# Mutating a nanobody against a RelE/StbE family toxin

The target was a bacterial addiction module toxin of the RelE/StbE family.

Target sequence: MKVRWLSRAADDLEYLYEYIAQDNPEAAASEAGKVLEAVKHLADYPASGRPGRVPGTRELVISRYIVAYRVKDGVVQILRVLHAARKWPESL

Starting nanobody, numbered sequentially along the chain: QLQLQESGPGLVKPSETLSLTCTVSGGSVSSIFFLWGWIRQPPGKGLEWIGHIDYDGSTKYNPSLENRVTISVDTSKNQFSLKLSSVTAADTAVYYCARIFALDGDITHRGQGTLVTVSS

Modelled complex:
């Protein structure tokens, strides 16, 4: 199954990376890498995330981050990458 | 907030070089997650990809244009640019700069566009 990143999810990944990289570029690469590997896994296992708190979505927990996604029209759409302790948005 | 703004001459003579610059604000051209690209829309036609450049200076061009196109990045000014040589009337179009997510190739942000007319 194909994986596509929505614009906001791409922005979220960059924010995650840049936030960590200010102090530790190696850790930033490592954390981003964990998210990317987990997202690759969704191509083969699209139902592996838990049901999301936003209806119609699923969540994959990686490290301190949550990847919010949905399966639509045979595509895994990555909606957001948010810190697990962060206030959850009302819509994705 | 990320903004992309095209700048450059709106009128170019046949056989000359079209030169455009995209100024990026609210983001960095050095980001490893994004490509910086140029697309165009000739009058009455669809969008045509011209090419893109990544953070390390690697380029990829539309094969139909690759012998005439150069895309470059200036990290000190947070800009990237397009040069298209030997233009003809067929190169008249609205030109857009764009930010592209490197992993899936989708445009995440596009400038407002600038019309470039090739005319004697």
């Amino acid at each position: 199954m194909k994986v596509r990143w929505l614009s906001r999810a791409a922005d979220d990944l960059e924010y995650l990376y840049e936030y960590i990289a200010q102090d530790n570029p190696e850790a930033a690469a490592s954390e981003a890498g964990k998210v990317l590997e987990a997202v690759k896994h969704l191509a083969d296992y699209p139902a592996s995330g838990r049901p999301g708190r936003v209806p119609g979505t699923r969540e994959l927990v990686i490290s301190r981050y949550i990847v919010a996604y949905r399966v639509k029209d045979g595509v895994v759409q990555i909606l957001r990458v948010l810190h697990a302790a962060r206030k959850w948005p009302e819509s994705l | 907030q990320l903004q992309l703004q095209e700048s450059g001459p709106g009128l170019v003579k046949p056989s000359e070089t079209l030169s455009l610059t995209c100024t990026v604000s609210g983001g960095s051209v050095s980001s490893i997650f994004f490509l910086w690209g140029w697309i165009r829309q000739p009058p009455g036609k669809g969008l045509e990809w011209i090419g893109h450049i990544d953070y390390d200076g690697s380029t990829k061009y539309n094969p139909s244009l690759e012998n005439r196109v150069t895309i470059s990045v200036d990290t000190s000014k947070n800009q990237f640019s397009l040069k298209l040589s030997s233009v003809t009337a067929a190169d008249t179009a609205v030109y857009y700069c764009a930010r592209i997510f490197a992993l899936d190739g989708d445009i995440t942000h596009r400038g407002q566009g600038t019309l470039v007319t090739v005319s004697s």

All structures and binding outcomes here were computed, and none was measured in an experiment.

## Step 1: Asp104→Leu

With Asp104→Leu in the nanobody's CDR3 loop, predicted recognition of the target deteriorated. The mutation replaced a negative charge with a hydrophobic side chain of similar size. Neither version could be placed reliably on the target, so no contact explained the difference. The starting design remained the template, the best sequence so far and the base for the next mutation.

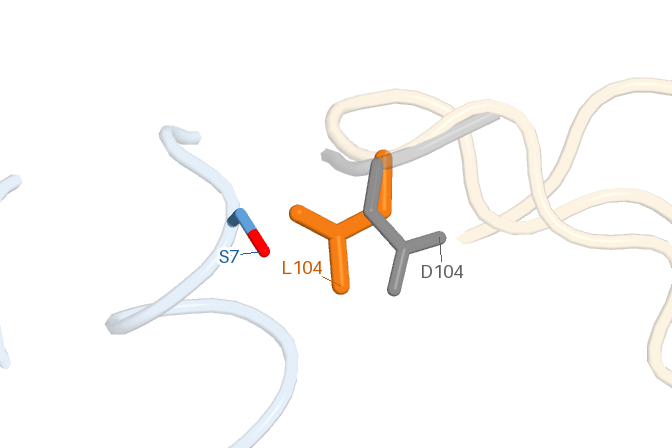
Asp104→Leu near target Ser7, with the old binder laid onto the new pose, the old side chain in gray, the new one in orange and the target in blue. These views use one predicted model apiece and draw its polar contacts as dashes; the text goes by what most predictions agree on, which may be fewer bonds.

## Step 2: Asp106→Gly

Asp106→Gly, also in CDR3, rendered the nanobody a more potent binder in the predictions. The complex now had a credible arrangement, in which Gly106 just grazed target Arg4. So faint a contact hardly explained the gain, which may instead have come from removing a charge or letting the loop bend more freely. This variant became the template.

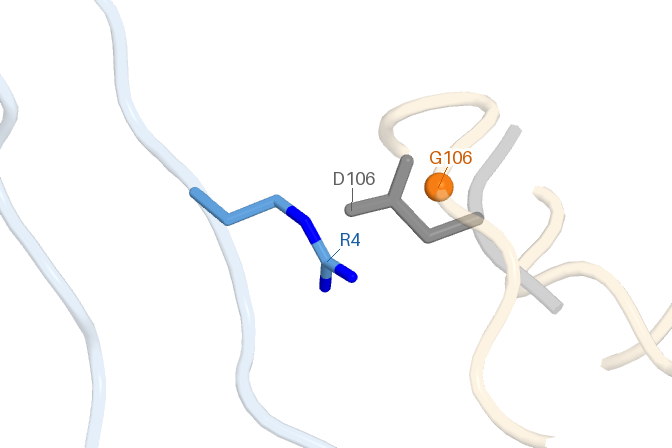
Asp106→Gly, shown with target Arg4.

## Step 3: Thr108→Asn

As a variant of the template, Thr108→Asn was predicted to be a far weaker binder. Thr108 in CDR3 had rested against Ser7, a helical residue of the target, and with asparagine the binding mode became uncertain. Threonine's compact, branched shape probably suited this spot better than a more polar amide. Thr108 stayed.

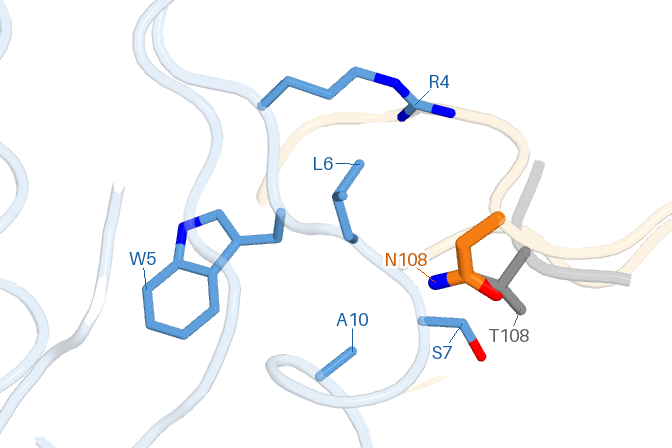
Thr108→Asn, with target Arg4, Trp5, Leu6, Ser7 and Ala10.

## Step 4: Leu103→Phe

The sequence containing Leu103→Phe was modelled as binding much more tightly. Both side chains at this CDR3 position lay against target Leu36, but the larger aromatic ring plausibly covered that hydrophobic helix surface more fully.

The gain came despite the loss of two links to target Arg4: a salt bridge from binder Asp104 and a backbone hydrogen bond from binder Ile107. Phe103 joined Gly106 in the template.

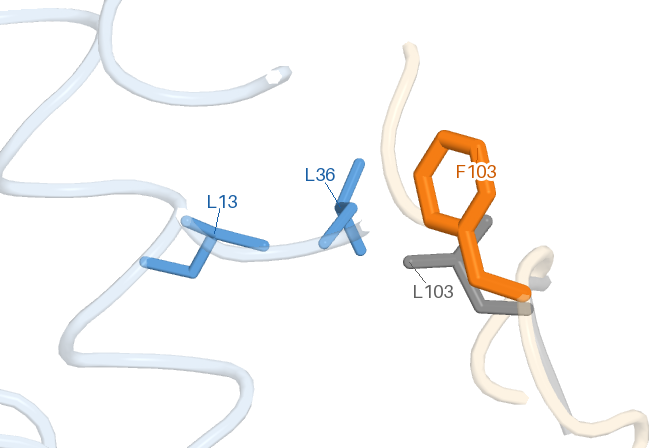
Leu103→Phe beside target Leu13 and Leu36.

## Step 5: Phe101→Leu

For Phe101→Leu, computed affinity was far lower than the template's. The CDR3 ring had nestled against target Trp5, Ala10 and Leu13, spanning a strand and a helix, whereas the leucine variant had no dependable fit. Leucine is also hydrophobic, so the patch seemed to need the size or flat face of a ring. The mutation was dropped.

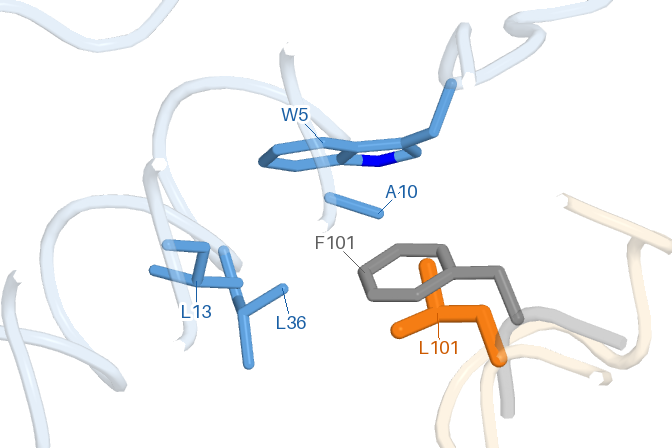
Phe101→Leu among target Trp5, Ala10, Leu13 and Leu36.

## Step 6: Phe33→Ser/Phe101→Ser

Adding Phe33→Ser/Phe101→Ser made predicted binding much weaker. Phe33 in CDR1 had covered target Leu13, Glu14 and Tyr17, while Phe101 in CDR3 had met target Trp5, Ala10 and Leu13. With two small polar serines, no convincing complex emerged. Lost hydrophobic packing was the likely cause, though the two contributions could not be separated. The template kept both rings.

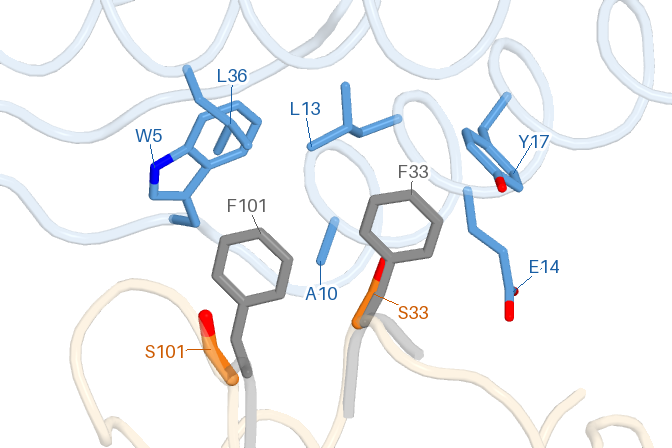
Phe33→Ser/Phe101→Ser laid onto the earlier design's pose, with target Trp5, Ala10, Leu13, Glu14, Tyr17 and Leu36.

## Step 7: Phe103→Tyr/Ile107→Val

When Phe103→Tyr/Ile107→Val was introduced into CDR3, predicted recognition continued essentially unaltered. Tyr103 leaned on target Leu36 as phenylalanine had. Val107 brushed target Arg4, where isoleucine had made no lasting contact. Both substitutions were conservative, and the similar contacts matched the similar result. With no clear gain, neither was carried forward from this step.

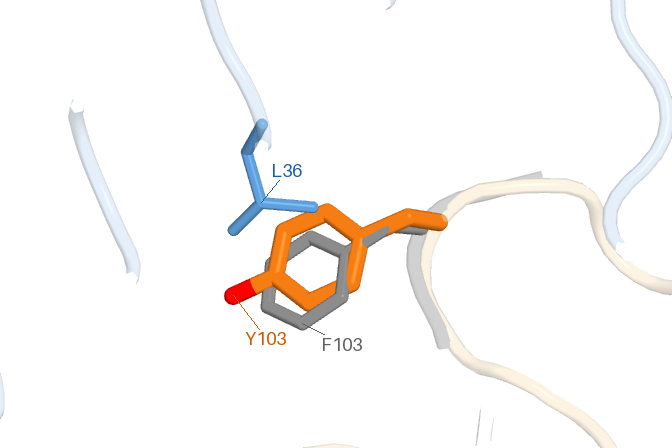
Phe103→Tyr next to target Leu36.

## Step 8: Asp104→Gln

Asp104→Gln left the nanobody far less potent at binding, according to the predictions. In CDR3, Asp104 had sat against target Trp5 and hydrogen-bonded to its backbone. Gln104 made only a backbone-to-backbone hydrogen bond with that residue, and binder Phe101 lost its contact with target Leu13. The longer, neutral side chain may have shifted the loop along the target's strand. Asp104 was retained.

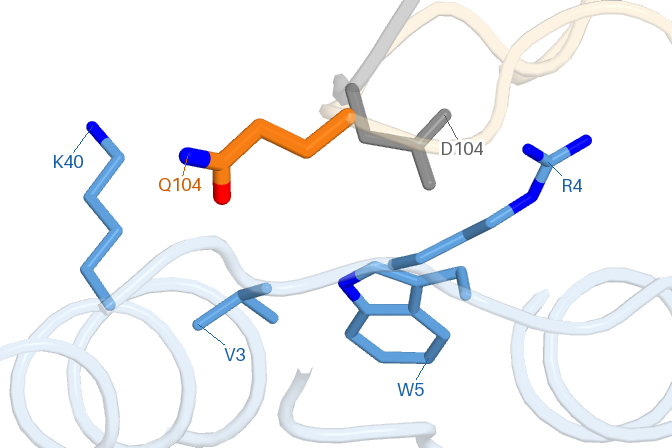
Asp104→Gln, with target Val3, Arg4, Trp5 and Lys40.

## Step 9: Ser31→Asn/Thr108→Phe

Compared with the template, Ser31→Asn/Thr108→Phe was a much weaker predicted binder. Ser31 in CDR1 had hydrogen-bonded to target Glu14, and Thr108 in CDR3 had touched target Ser7. The variant could not be positioned with any certainty. Both mutations enlarged a small interface residue, so crowding was plausible at either site, but this step could not assign the blame. Both were discarded.

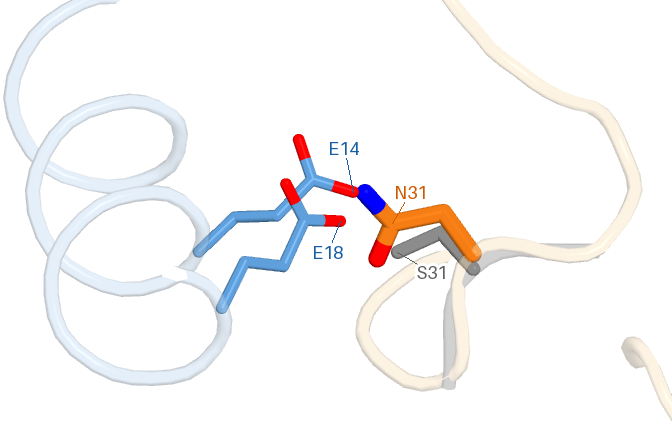
Ser31→Asn laid onto the earlier design's pose, near target Glu14 and Glu18.

## Step 10: Ser31→Tyr/Phe33→Val

The sequence carrying Ser31→Tyr/Phe33→Val was computed to bind far more loosely. In the template, these CDR1 residues had supplied a hydrogen bond to target Glu14 and packing across target Leu13, Glu14 and Tyr17. The variant had no well-defined binding mode. An aromatic ring at binder position 31 apparently could not make up for removing one at 33, and may have done harm of its own. The template was unchanged.

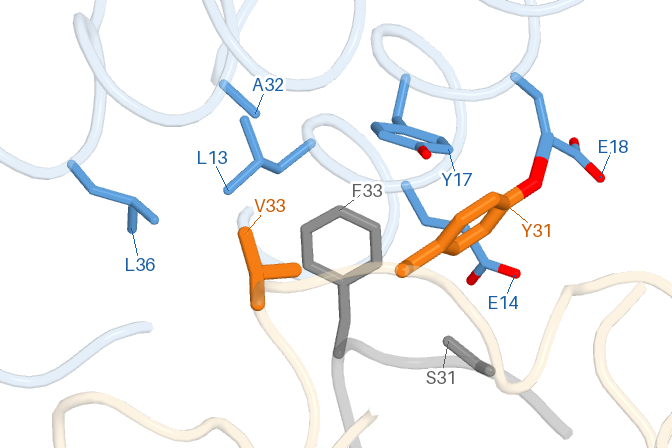
Ser31→Tyr/Phe33→Val, with target Leu13, Glu14, Tyr17, Glu18, Ala32 and Leu36.

## Step 11: Phe33→Lys/Phe103→Ile

Predicted affinity for Phe33→Lys/Phe103→Ile fell far below the template's. The CDR1 ring had lain across target Leu13, Glu14 and Tyr17, and the CDR3 ring against target Leu36. Without them, the nanobody's placement was unreliable. Lysine could in principle pair with target Glu14, but a charged chain and a smaller branched one were probably poor substitutes for two broad rings. Neither mutation was tested alone, and neither was kept.

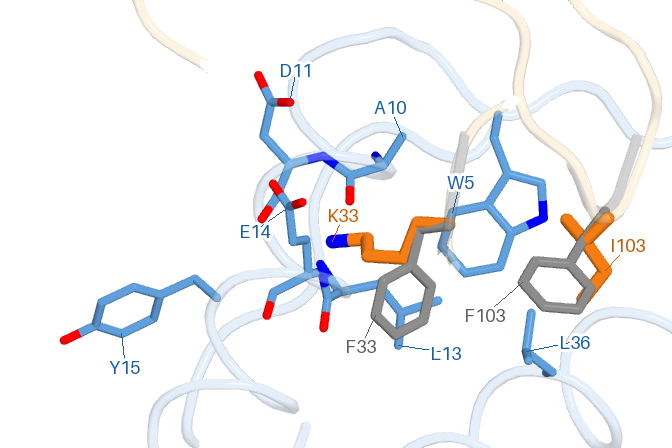
Phe33→Lys/Phe103→Ile laid onto the earlier design's pose, with target residues including Trp5, Leu13, Glu14 and Leu36.

## Step 12: Phe34→Leu

Introducing Phe34→Leu weakened modelled binding sharply. This CDR1 phenylalanine had pressed against target Ala10, and the leucine version gave no trustworthy complex. Alanine's tiny side chain leaves room on a helix surface, which a ring may have filled better than the shorter leucine. Phe34 stayed in place.

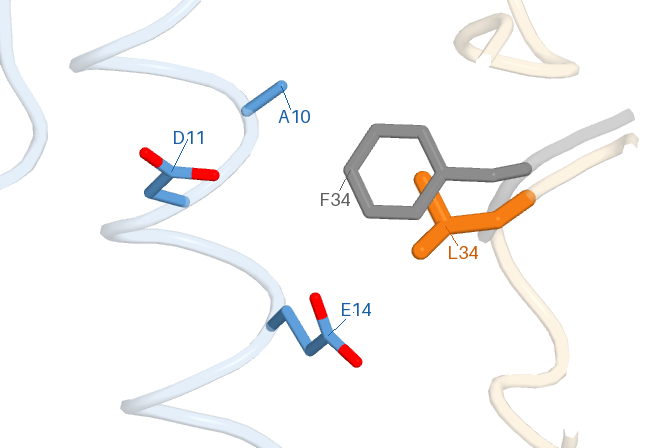
Phe34→Leu beside target Ala10, Asp11 and Glu14.

## Step 13: Asp56→Ser/Phe103→Tyr

With Asp56→Ser/Phe103→Tyr, predicted recognition of the target improved. Position 56 in CDR2 made no persistent target contact before or after, and Tyr103 in CDR3 preserved the packing against target Leu36, so these contacts did not explain the gain.

Tyr103 had also appeared in the neutral pair of step 7, which hinted at a benefit from removing the charge at position 56, but no variant isolated either mutation. Both entered the template, alongside Gly106.

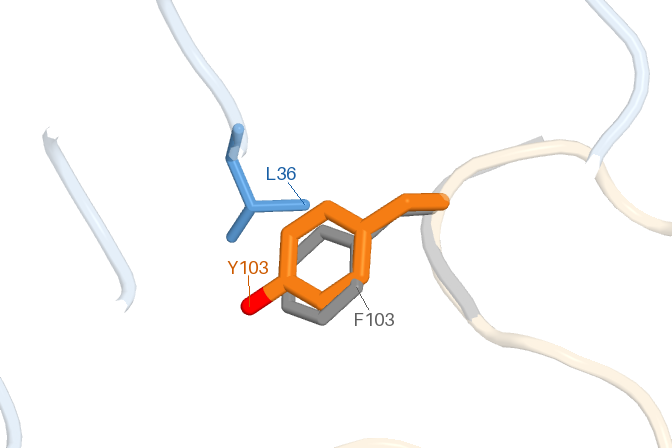
Phe103→Tyr, shown with target Leu36.

## Step 14: Phe33→Leu

Phe33→Leu made the nanobody a much less potent binder in the predictions. In the new template, this CDR1 ring reached target Leu13, Glu14, Tyr17 and Ala32. Leucine held on to the first two but lost Tyr17 and Ala32, suggesting that hydrophobic character was not enough without the ring's reach. The mutation was rejected.

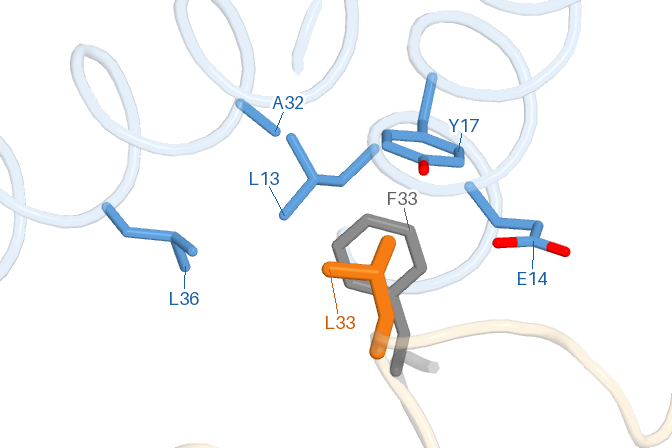
Phe33→Leu among target Leu13, Glu14, Tyr17, Ala32 and Leu36.

## Step 15: Asp104→Asn

As a variant of the template, Asp104→Asn was computed to be a far weaker binder. In this template, Asp104 in CDR3 again formed a salt bridge with target Arg4, besides touching target Trp5 and hydrogen-bonding to its backbone. Asn104 was left with only a hydrogen bond between its own backbone and that of Trp5.

Asparagine is almost the same size as aspartate, so the result pointed to the charged carboxylate. That reading also fitted the setbacks with neutral leucine and glutamine. Asp104 stayed.

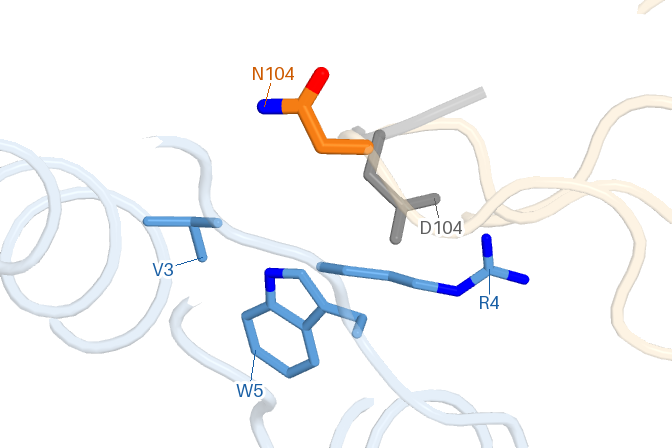
Asp104→Asn alongside target Val3, Arg4 and Trp5.

## Step 16: Phe34→Lys

The sequence containing Phe34→Lys was predicted to bind much more loosely. Phe34 in CDR1 had rested on target Ala10 and Glu14, and lysine exchanged that packing for a salt bridge with Glu14. Charged groups pay a price for leaving water, and the new pair probably could not repay the loss of the ring. As with leucine here, aromatic surface seemed to be what was missing. The template kept Phe34.

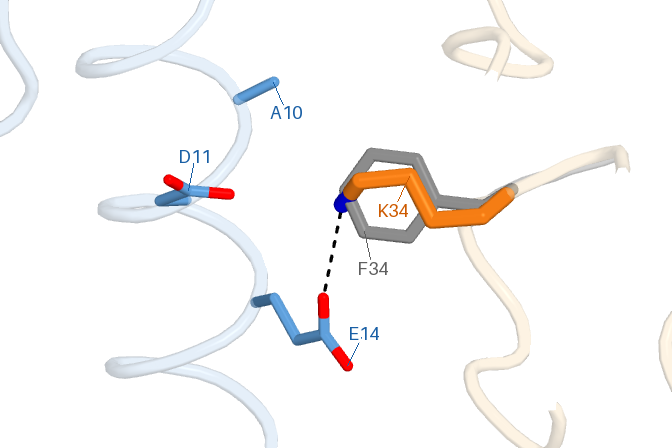
Phe34→Lys, with target Ala10, Asp11 and Glu14.

## Step 17: Ser31→Asn

Adding Ser31→Asn alone made computed binding far weaker. Asn31 in CDR1 still hydrogen-bonded to target Glu14 and now also packed against it, while binder Asp104 gained packing against target Arg4. These contacts did not account for the decline, although a larger side chain might have strained the fit. The result suggested that this mutation could have contributed to the loss in step 9. Ser31 was retained.

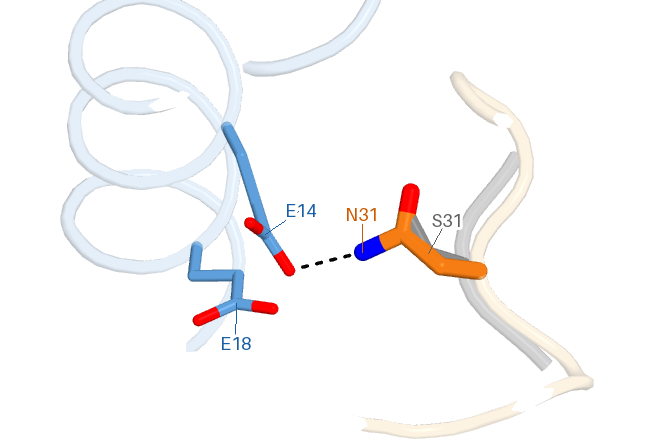
Ser31→Asn near target Glu14 and Glu18.

## The final design

The best design was the template from step 13, which differed from the start by Asp56→Ser/Leu103→Tyr/Asp106→Gly. It was predicted to bind far better than the starting nanobody, and its interface was modelled with confidence.

Final sequence: QLQLQESGPGLVKPSETLSLTCTVSGGSVSSIFFLWGWIRQPPGKGLEWIGHIDYSGSTKYNPSLENRVTISVDTSKNQFSLKLSSVTAADTAVYYCARIFAYDGGITHRGQGTLVTVSS

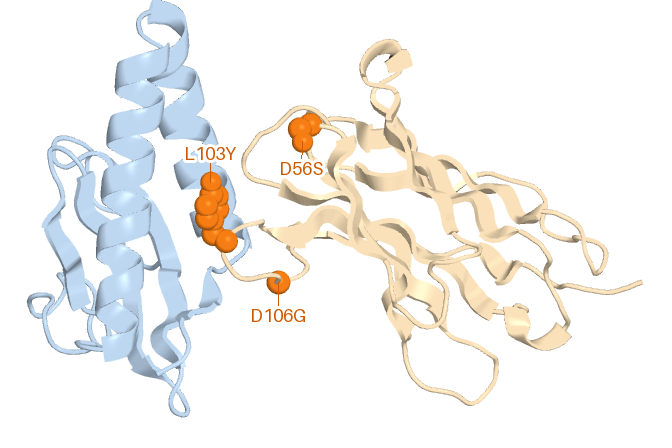
The whole final complex, with the target in pale blue, the binder in pale orange and the side chains that differ from the start as orange spheres.

## What this target wants from a binder

The predictions favored aromatic rings against the target's helical surface and neighboring strand. Binder Phe33 covered target Leu13, Glu14, Tyr17 and Ala32, binder Phe34 met target Ala10 and Glu14, and binder Phe101 spanned target Trp5, Ala10 and Leu13. At binder position 103, phenylalanine or tyrosine suited target Leu36. Leucine fared far worse than phenylalanine at all four positions.

Around those rings, the favored polar residues were specific. Binder position 104 called for aspartate, which engaged target Arg4 and the backbone of target Trp5. Small hydroxyl side chains were preferred at binder Ser31, facing target Glu14, and binder Thr108, facing target Ser7. Binder Arg99 formed a salt bridge with target Asp11 and binder Ile32 lay against target Tyr17, although neither was varied. Glycine was favored over aspartate at binder position 106 despite making little contact.

The predictions argued against shrinking the rings, trading them for charges, neutralizing binder Asp104 or enlarging binder Ser31 and Thr108. They also warned against judging a mutation by one attractive contact: Phe34→Lys gained a salt bridge and fared far worse, while Leu103→Phe cost the interface a salt bridge and fared far better.